Researcher: Which surface does this nanobody cover on its target, a C-type lectin domain-containing protein from catfish (Siluriformes)?
Target sequence: MSRNWVLVKEKKTWEEAQEYCRMNYNVLASQTSAMQELAKIEAGQSETVSVWLGLRFLDGKWFWLNKESPNSSVSLPPCPAQNYHCGARNIYTQAWENRHCNEKLNFICY
Starting nanobody: QVQLVESGGGLVQPGGSLRLSCAASGFKGEVSAMAWFRQAPGKEREGVSWLKIGDGSTTYVDSVKDRFTISRHNANNTVYLQMNMLKPEDTAIYYCAAFERDKSRSYTIYKLYWGQGTQVTVSS

Predicted complex (target, then binder):
């Protein structure tokens, strides 16, 4: 039994990263307990401090692209500023971040 | 082929001890960490303890800290979980997990492997 995550060390906007993951793998990665622990173990592997994940603000709520609601540990503003509707993970602090979707970051596909 | 085989589960009274083993083999890449997760009935699988292979550092979830100890056989990818002062809330299926890493200039692929699980039941 195996599961693959791919840290892509290219800087892309959220939309570019999602398209890259969709074309080459499956989707920008969602949170799981194993993914959270992997991030702690592998801190410093990315070239950017924060990485894109499949976390978006849509229809008044934050969602993972696989249509799961974030659990209580995902602390993000309930009304993020315009264009700050994309979710990232700070690999060093382990914080959840809402960031401008046009920032170019490394990202994790699943 | 990668294999993780857990053993050592069973029924134990509160306050008792168990030692779990995970024999791991068949990796082609670098194993960066090994870990124990658990899943209680009706709950999501949660991390319990982690051992980083490179430096030997260990981490525990707060609820088992000072009661559980993860350790490793020096010569191979066999890991143990010593569980002391067991409580009914420790009842779960315990899974061994291994994180394999394959690094390149442009990306890093992480593969997560699971064992079959071993049942631990803490009750009188």
């Amino acid at each position: 039994m195996s599961r693959n995550w791919v840290l892509v060390k290219e800087k892309k906007t959220w939309e570019e990263a999602q398209e890259y993951c969709r074309m080459n793998y499956n989707v920008l990665a969602s949170q799981t307990s194993a993914m959270q622990e992997l991030a702690k173990i592998e801190a410093g592997q990315s070239e950017t401090v924060s990485v894109w994940l499949g976390l978006r603000f849509l229809d008044g709520k934050w969602f993972w692209l696989n249509k799961e609601s974030p659990n209580s540990s995902v602390s993000l503003p309930p009304c993020p500023a315009q264009n700050y509707h994309c979710g990232a993970r700070n690999i060093y602090t382990q914080a959840w971040e809402n960031r401008h979707c046009n920032e170019k970051l490394n990202f994790i596909c699943y | 082929q990668v294999q993780l085989v857990e053993s050592g589960g069973g029924l134990v009274q509160p306050g008792g001890s168990l030692r779990l083993s995970c024999a791991a083999s068949g990796f082609k890449g670098e194993v960066s960490a090994m870990a124990w997760f658990r899943q209680a009935p009706g709950k999501e699988r949660e991390g319990v303890s982690w051992l980083k292979i490179g430096d030997g550092s260990t981490t525990y979830v707060d609820s088992v800290k000072d009661r559980f100890t993860i350790s490793r056989h020096n010569a191979n990818n066999t890991v143990y979980l010593q569980m002391n002062m067991l409580k009914p809330e420790d009842t779960a299926i315990y899974y061994c997990a291994a994180f394999e890493r394959d690094k390149s200039r442009s990306y890093t692929i992480y593969k997560l492997y699971w064992g079959q699980g071993t049942q631990v039941t803490v009750s009188s």

Modeller: It covers the target's N-terminal strand and a neighbouring helix. The binder's CDR3 pairs backbone to backbone with the stretch from Arg3 to Lys9, while CDR1, CDR2, the framework and part of CDR3 meet the helix from Ser33 to Glu42. Numbering is sequential along each chain, with no antibody scheme. All the structures and binding effects here are computed rather than measured.

Researcher: With the starting design as our reference, what does K52F in CDR2 do?

Modeller: It is predicted to weaken binding. The binder's Lys52 only grazes the target's Ile41, and with phenylalanine there is no reliable pose. A rigid ring may fit this edge less easily than a flexible chain.

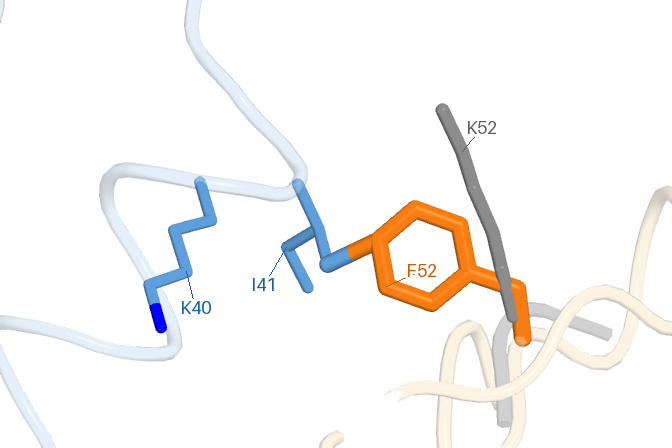
K52F near the target's Lys40 and Ile41, with the old side chain gray, the new one orange and target residues blue. In every panel, a dashed line is a polar contact in that particular model; the text counts only contacts that most of the models share.

Researcher: And L112R, in CDR3?

Modeller: That swap is predicted to be strongly deleterious. Leu112 makes a backbone hydrogen bond with the target's Arg3 and rests against its Trp5. The arginine design cannot be placed with confidence, perhaps because a long, charged side chain suits this hydrophobic spot poorly.

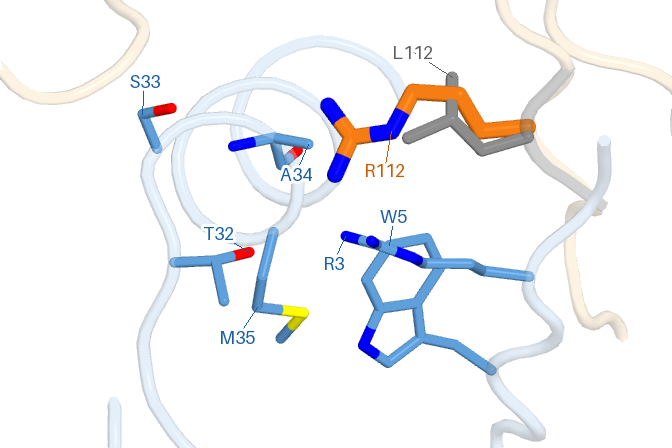
L112R laid onto the reference pose, near the target's Arg3, Trp5 and Ala34.

Researcher: What about R101Q, also in CDR3?

Modeller: Binding is predicted to weaken. Arg101 lies against the target's Glu42 and forms a salt bridge with it. The new pose is uncertain, but neutral glutamine cannot supply that charge pairing.

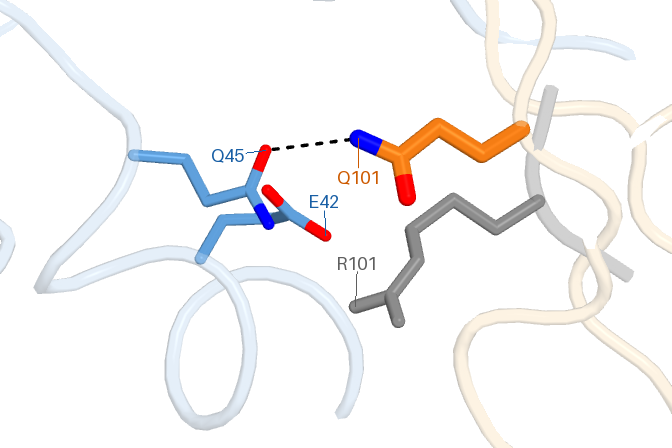
R101Q beside the target's Glu42 and Gln45.

Researcher: How does T108L, in the paired stretch of CDR3, fare?

Modeller: It is predicted to weaken binding sharply. Thr108 pairs with the backbone of the target's Leu7 and hydrogen-bonds to Lys9. Leucine gives no dependable pose. It lacks both threonine's hydroxyl and its strand-favoring branch at the beta carbon, and either could matter.

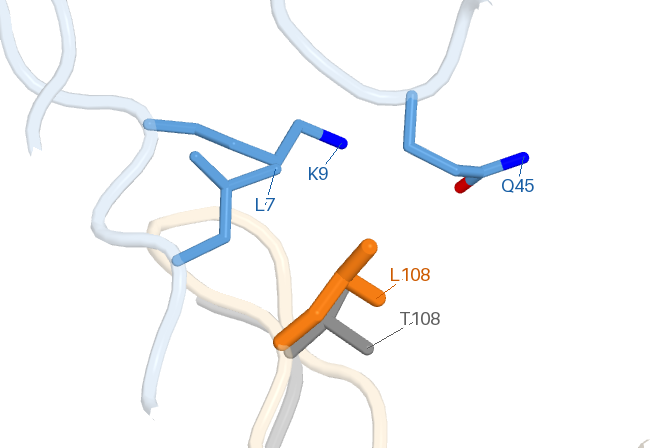
T108L with the target's Leu7, Lys9 and Gln45.

Researcher: Suppose A33W in CDR1 comes with F99D and L112H in CDR3.

Modeller: Together they are predicted to be highly deleterious. In the reference, Ala33 touches the target's Ile41, Phe99 covers Leu38 and Ile41, and Leu112 meets Trp5. Adding bulk, charge and polarity at these hydrophobic contacts leaves the pose unresolved, and no single swap can be blamed.

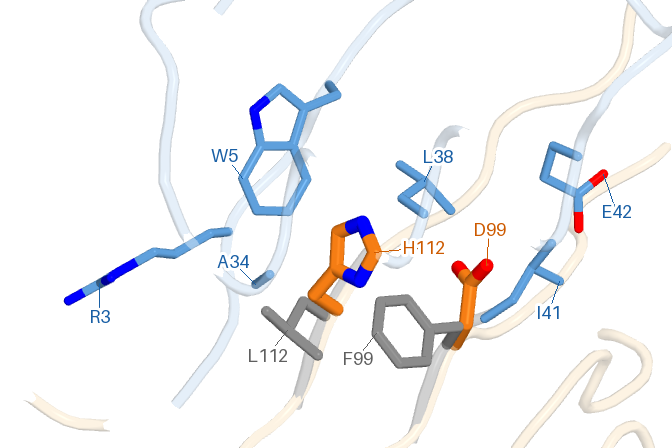
L112H and F99D laid onto the reference pose, near the target's Trp5, Leu38 and Ile41.

Researcher: What about S32G in CDR1, with Y107L and L112Y?

Modeller: This design is predicted to weaken binding greatly. Glycine cannot make Ser32's side-chain hydrogen bond to the target's Glu42, leucine replaces the ring lying on Val6, and tyrosine adds bulk beside Trp5. Without a trustworthy pose, their effects cannot be separated.

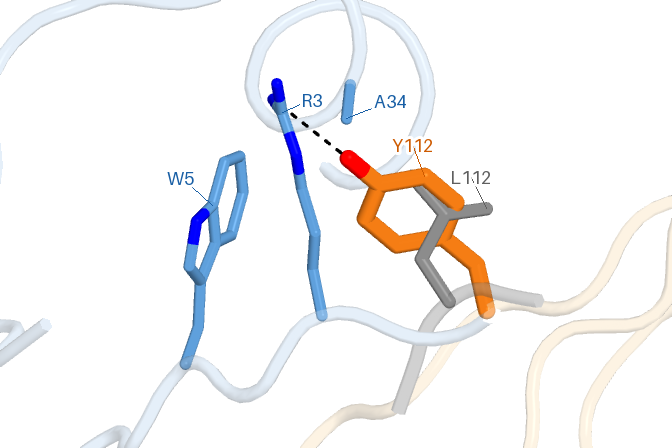
L112Y near the target's Arg3, Trp5 and Ala34.

Researcher: What happens with R101E?

Modeller: It is predicted to be deleterious. No clear pose emerges, but an acid now replaces the salt-bridge partner of the target's Glu42. Taken with the glutamine result, this suggests that arginine's positive charge is useful here.

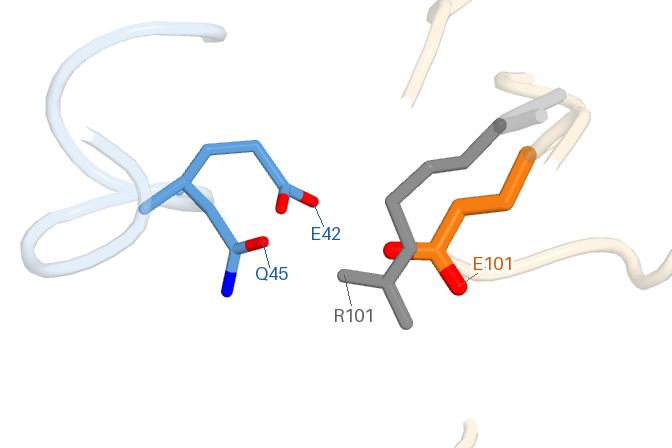
R101E laid onto the reference pose, beside the target's Glu42 and Gln45.

Researcher: And Y107R, L112I and Y113M together, all in CDR3?

Modeller: The combination is predicted to be about neutral, so the reference stays. Arg107 keeps the contact with the target's Val6 and adds hydrogen bonds to Tyr20 and Tyr25. Ile112 still meets Trp5 and reaches Ala34, with its backbone bonding to Ser2 instead of Arg3. Met113 loses tyrosine's contact with Ser2. Gains and losses may cancel.

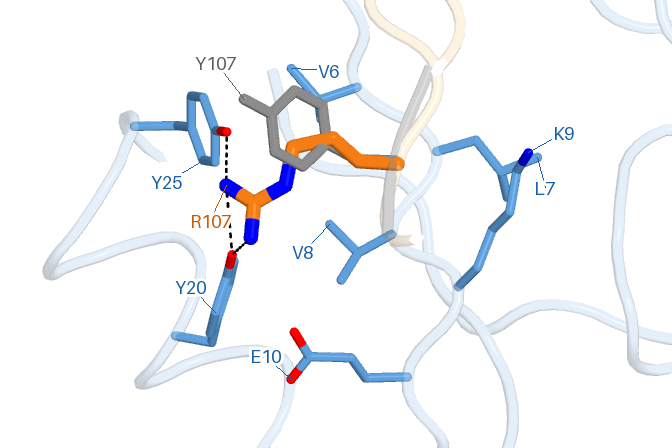
Y107R among the target's Val6, Tyr20 and Tyr25.

Researcher: What does T108I do?

Modeller: It is predicted to strengthen binding, and this design becomes the reference. Ile108 keeps the backbone pairing with the target's Leu7 and trades the hydrogen bond to Lys9 for packing against Leu7, Lys9 and Gln45. Nearby, the target's Glu42 gains a hydrogen bond from Tyr110 and loses the one from Ser32. Isoleucine is beta-branched like threonine and unlike leucine, so it may preserve the strand's shape while adding hydrophobic surface.

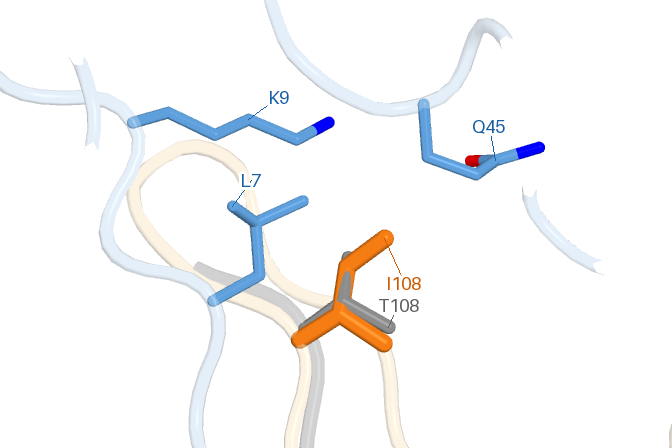
T108I with the target's Leu7, Lys9 and Gln45.

Researcher: On that reference, how does K52Y fare?

Modeller: The swap is predicted to weaken binding. Lys52 now sits against the target's Ile41, and tyrosine does too, so the contacts don't explain the drop. Neither aromatic ring tried here is favored over lysine.

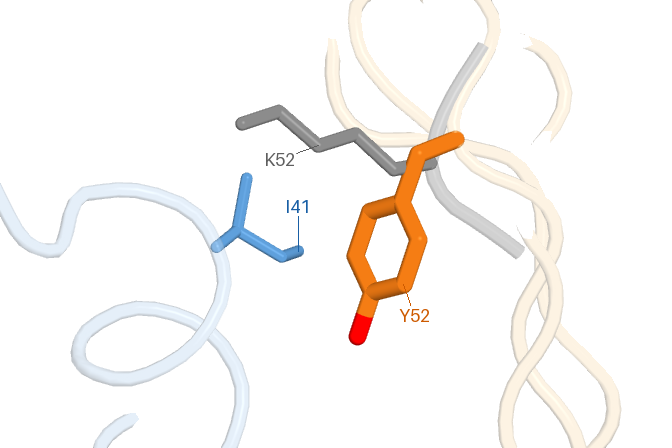
K52Y beside the target's Ile41.

Researcher: What about F99H, R101K and I108L?

Modeller: They are predicted to be severely deleterious as a group, and the pose is undetermined. Histidine is more polar than the phenylalanine on the target's Leu38, lysine has less reach than arginine toward Glu42, and leucine removes the beta branch beside Leu7. The earlier T108L result makes leucine a suspect, though it isn't isolated here.

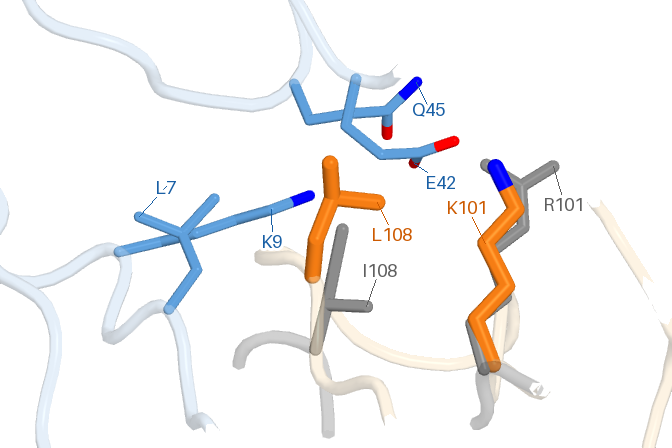
I108L and R101K laid onto the reference pose, near the target's Leu7, Lys9, Glu42 and Gln45.

Researcher: And F99I and I108L with Y110P?

Modeller: Binding is predicted to weaken drastically. Tyr110 pairs with the backbone of the target's Trp5 and lies against Trp5, Leu38 and Glu42. Proline has no backbone NH and could disrupt that strand pairing. However, the ring on Leu38 at position 99 also goes, leucine returns at 108, and no convincing pose tells these effects apart.

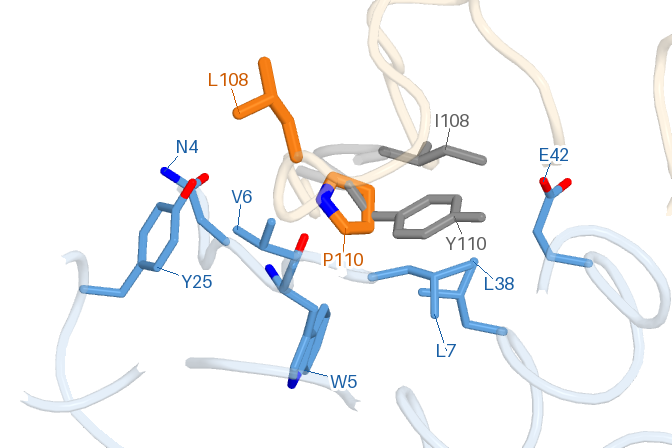
Y110P and I108L laid onto the reference pose, near the target's Trp5, Leu7, Leu38 and Glu42.

Researcher: What comes of S32V and A33V in CDR1, plus S106G in CDR3?

Modeller: This set is predicted to be beneficial, and all three swaps enter the reference. Val32 brushes the target's Leu38 as well as Glu42, Val33 stays on Ile41, and Gly106 keeps the backbone bond with Lys9. The binder's Phe99 also gains contact with Ala34. The valines may fit the helix more snugly, and glycine may ease the loop's turn, but none can be credited alone.

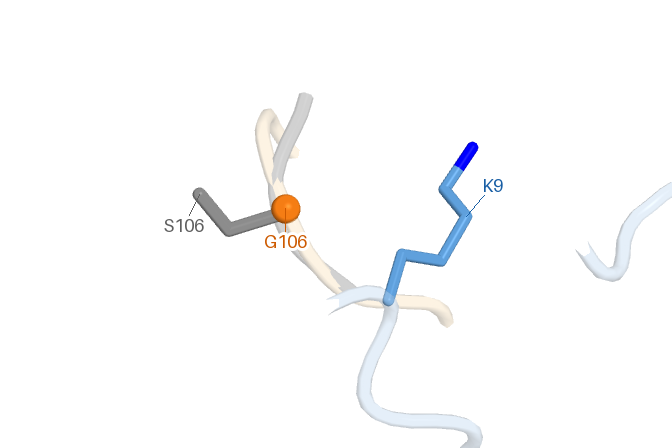
S106G beside the target's Lys9.

Researcher: How about Y107D?

Modeller: It is predicted to weaken binding. Asp107 keeps the contact with the target's Val6, reaches Val8 and hydrogen-bonds to Tyr20 and Tyr25, while the binder's Tyr113 leaves Ser2. Extra contacts need not help: the cost of stripping water from a charged group may outweigh them.

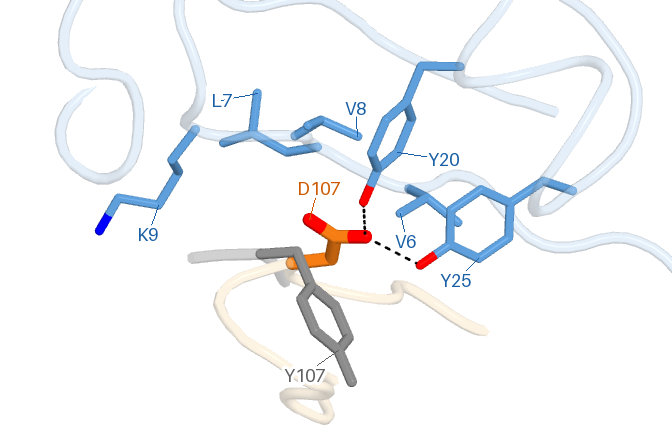
Y107D among the target's Val6, Val8, Tyr20 and Tyr25.

Researcher: And Y107K with Y110F and Y113F?

Modeller: That design is predicted to be strongly deleterious. Lys107 stays on the target's Val6 and bonds to Tyr25, and Phe113 still meets Ser2. Phe110 retains the backbone pairing but loses the packing on Trp5 and the hydrogen bond to Glu42. Although Trp50 gains contact with the target's Ile41, Phe99 leaves Ala34, Arg101 stops packing against Glu42, and Lys103 loses a hydrogen bond to Gln45. The missing hydroxyl at 110 is a plausible contributor, but the swaps act together.

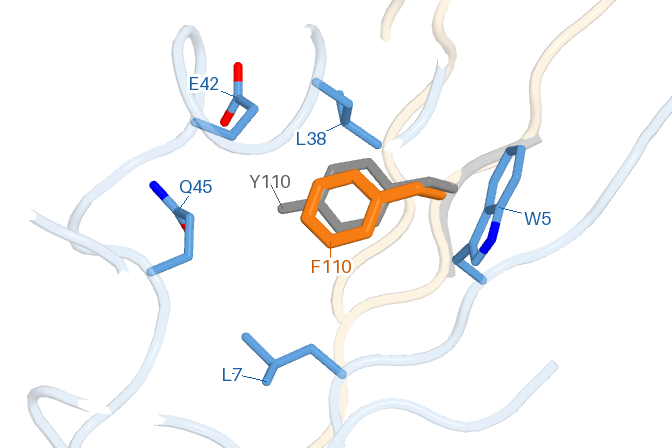
Y110F near the target's Trp5, Leu38 and Glu42.

Researcher: What does Y110N do alone?

Modeller: It is predicted to weaken binding severely, and no pose stands out. Asparagine can form hydrogen bonds, but is probably too small and polar to span the target's Trp5, Leu38 and Glu42 as tyrosine does.

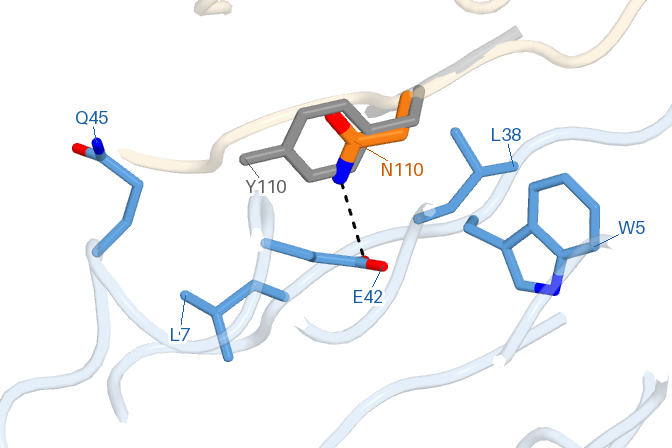
Y110N with the target's Trp5, Leu38 and Glu42.

Researcher: What about F99Y?

Modeller: It is predicted to leave binding about the same, so the reference stands. Tyr99 keeps the contacts with the target's Ala34 and Leu38, reaches Trp5 and hydrogen-bonds to Ala34's backbone. Meanwhile, Leu112 loses its backbone bond with Arg3 and Tyr113 leaves Ser2, which may offset the gain.

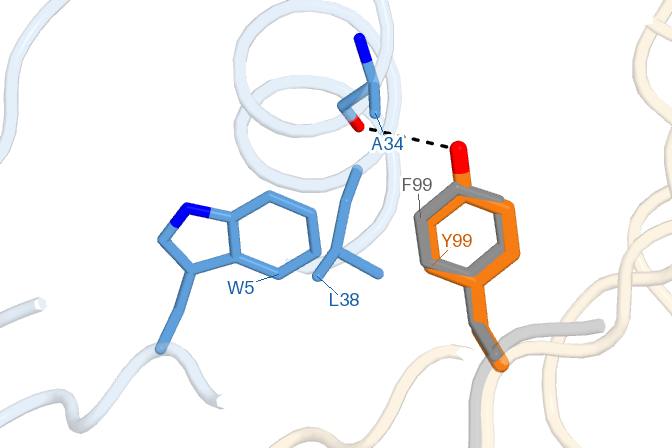
F99Y among the target's Trp5, Ala34 and Leu38.

Researcher: And Y110W?

Modeller: The swap is predicted to be deleterious. Trp110 keeps tyrosine's contacts, including the hydrogen bond to the target's Glu42, and extends to Leu7 and Gln45. The binder's Lys103, however, loses its bond to Gln45. The larger ring may crowd a site that tyrosine already fills.

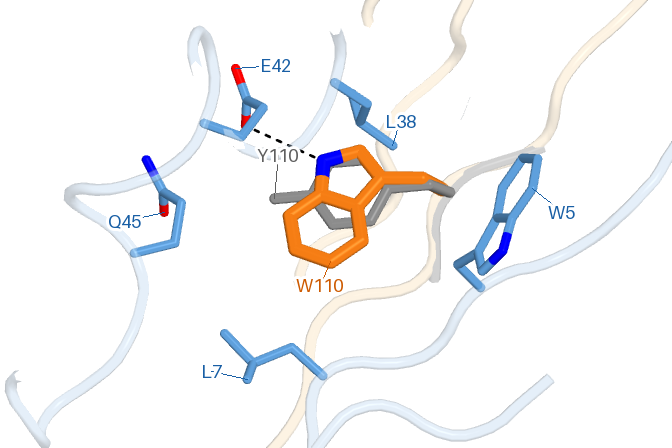
Y110W among the target's Trp5, Leu7, Leu38, Glu42 and Gln45.

Researcher: Which design is best overall?

Modeller: The one carrying S32V, A33V, S106G and T108I. It is predicted to bind far more strongly than the start, with moderate confidence in its interface.
Final nanobody: QVQLVESGGGLVQPGGSLRLSCAASGFKGEVVVMAWFRQAPGKEREGVSWLKIGDGSTTYVDSVKDRFTISRHNANNTVYLQMNMLKPEDTAIYYCAAFERDKSRGYIIYKLYWGQGTQVTVSS

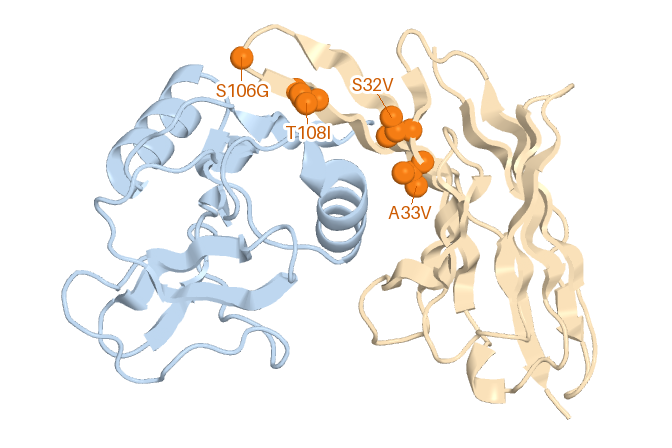
The final complex, with the target pale blue, the binder pale orange and the side chains that differ from the start as orange spheres.

Researcher: So what does this target want from a binder?

Modeller: The predictions favor a CDR3 that pairs with the target's N-terminal strand while its side chains reach the helix. Binder position 108 prefers hydrophobic, beta-branched isoleucine beside the target's Leu7. Position 110 prefers tyrosine, spanning Trp5 and Leu38 and bonding to Glu42, and 101 prefers arginine for its salt bridge to Glu42. Phenylalanine or tyrosine suits 99, over Ala34 and Leu38, and an aliphatic side chain appears to suit 112, against Trp5. Valines at 32 and 33 with glycine at 106 are favored as a set.

The predictions argue against leucine at 108, asparagine or tryptophan at 110, glutamine or glutamate at 101, arginine at 112, aspartate at 107, and phenylalanine or tyrosine at 52.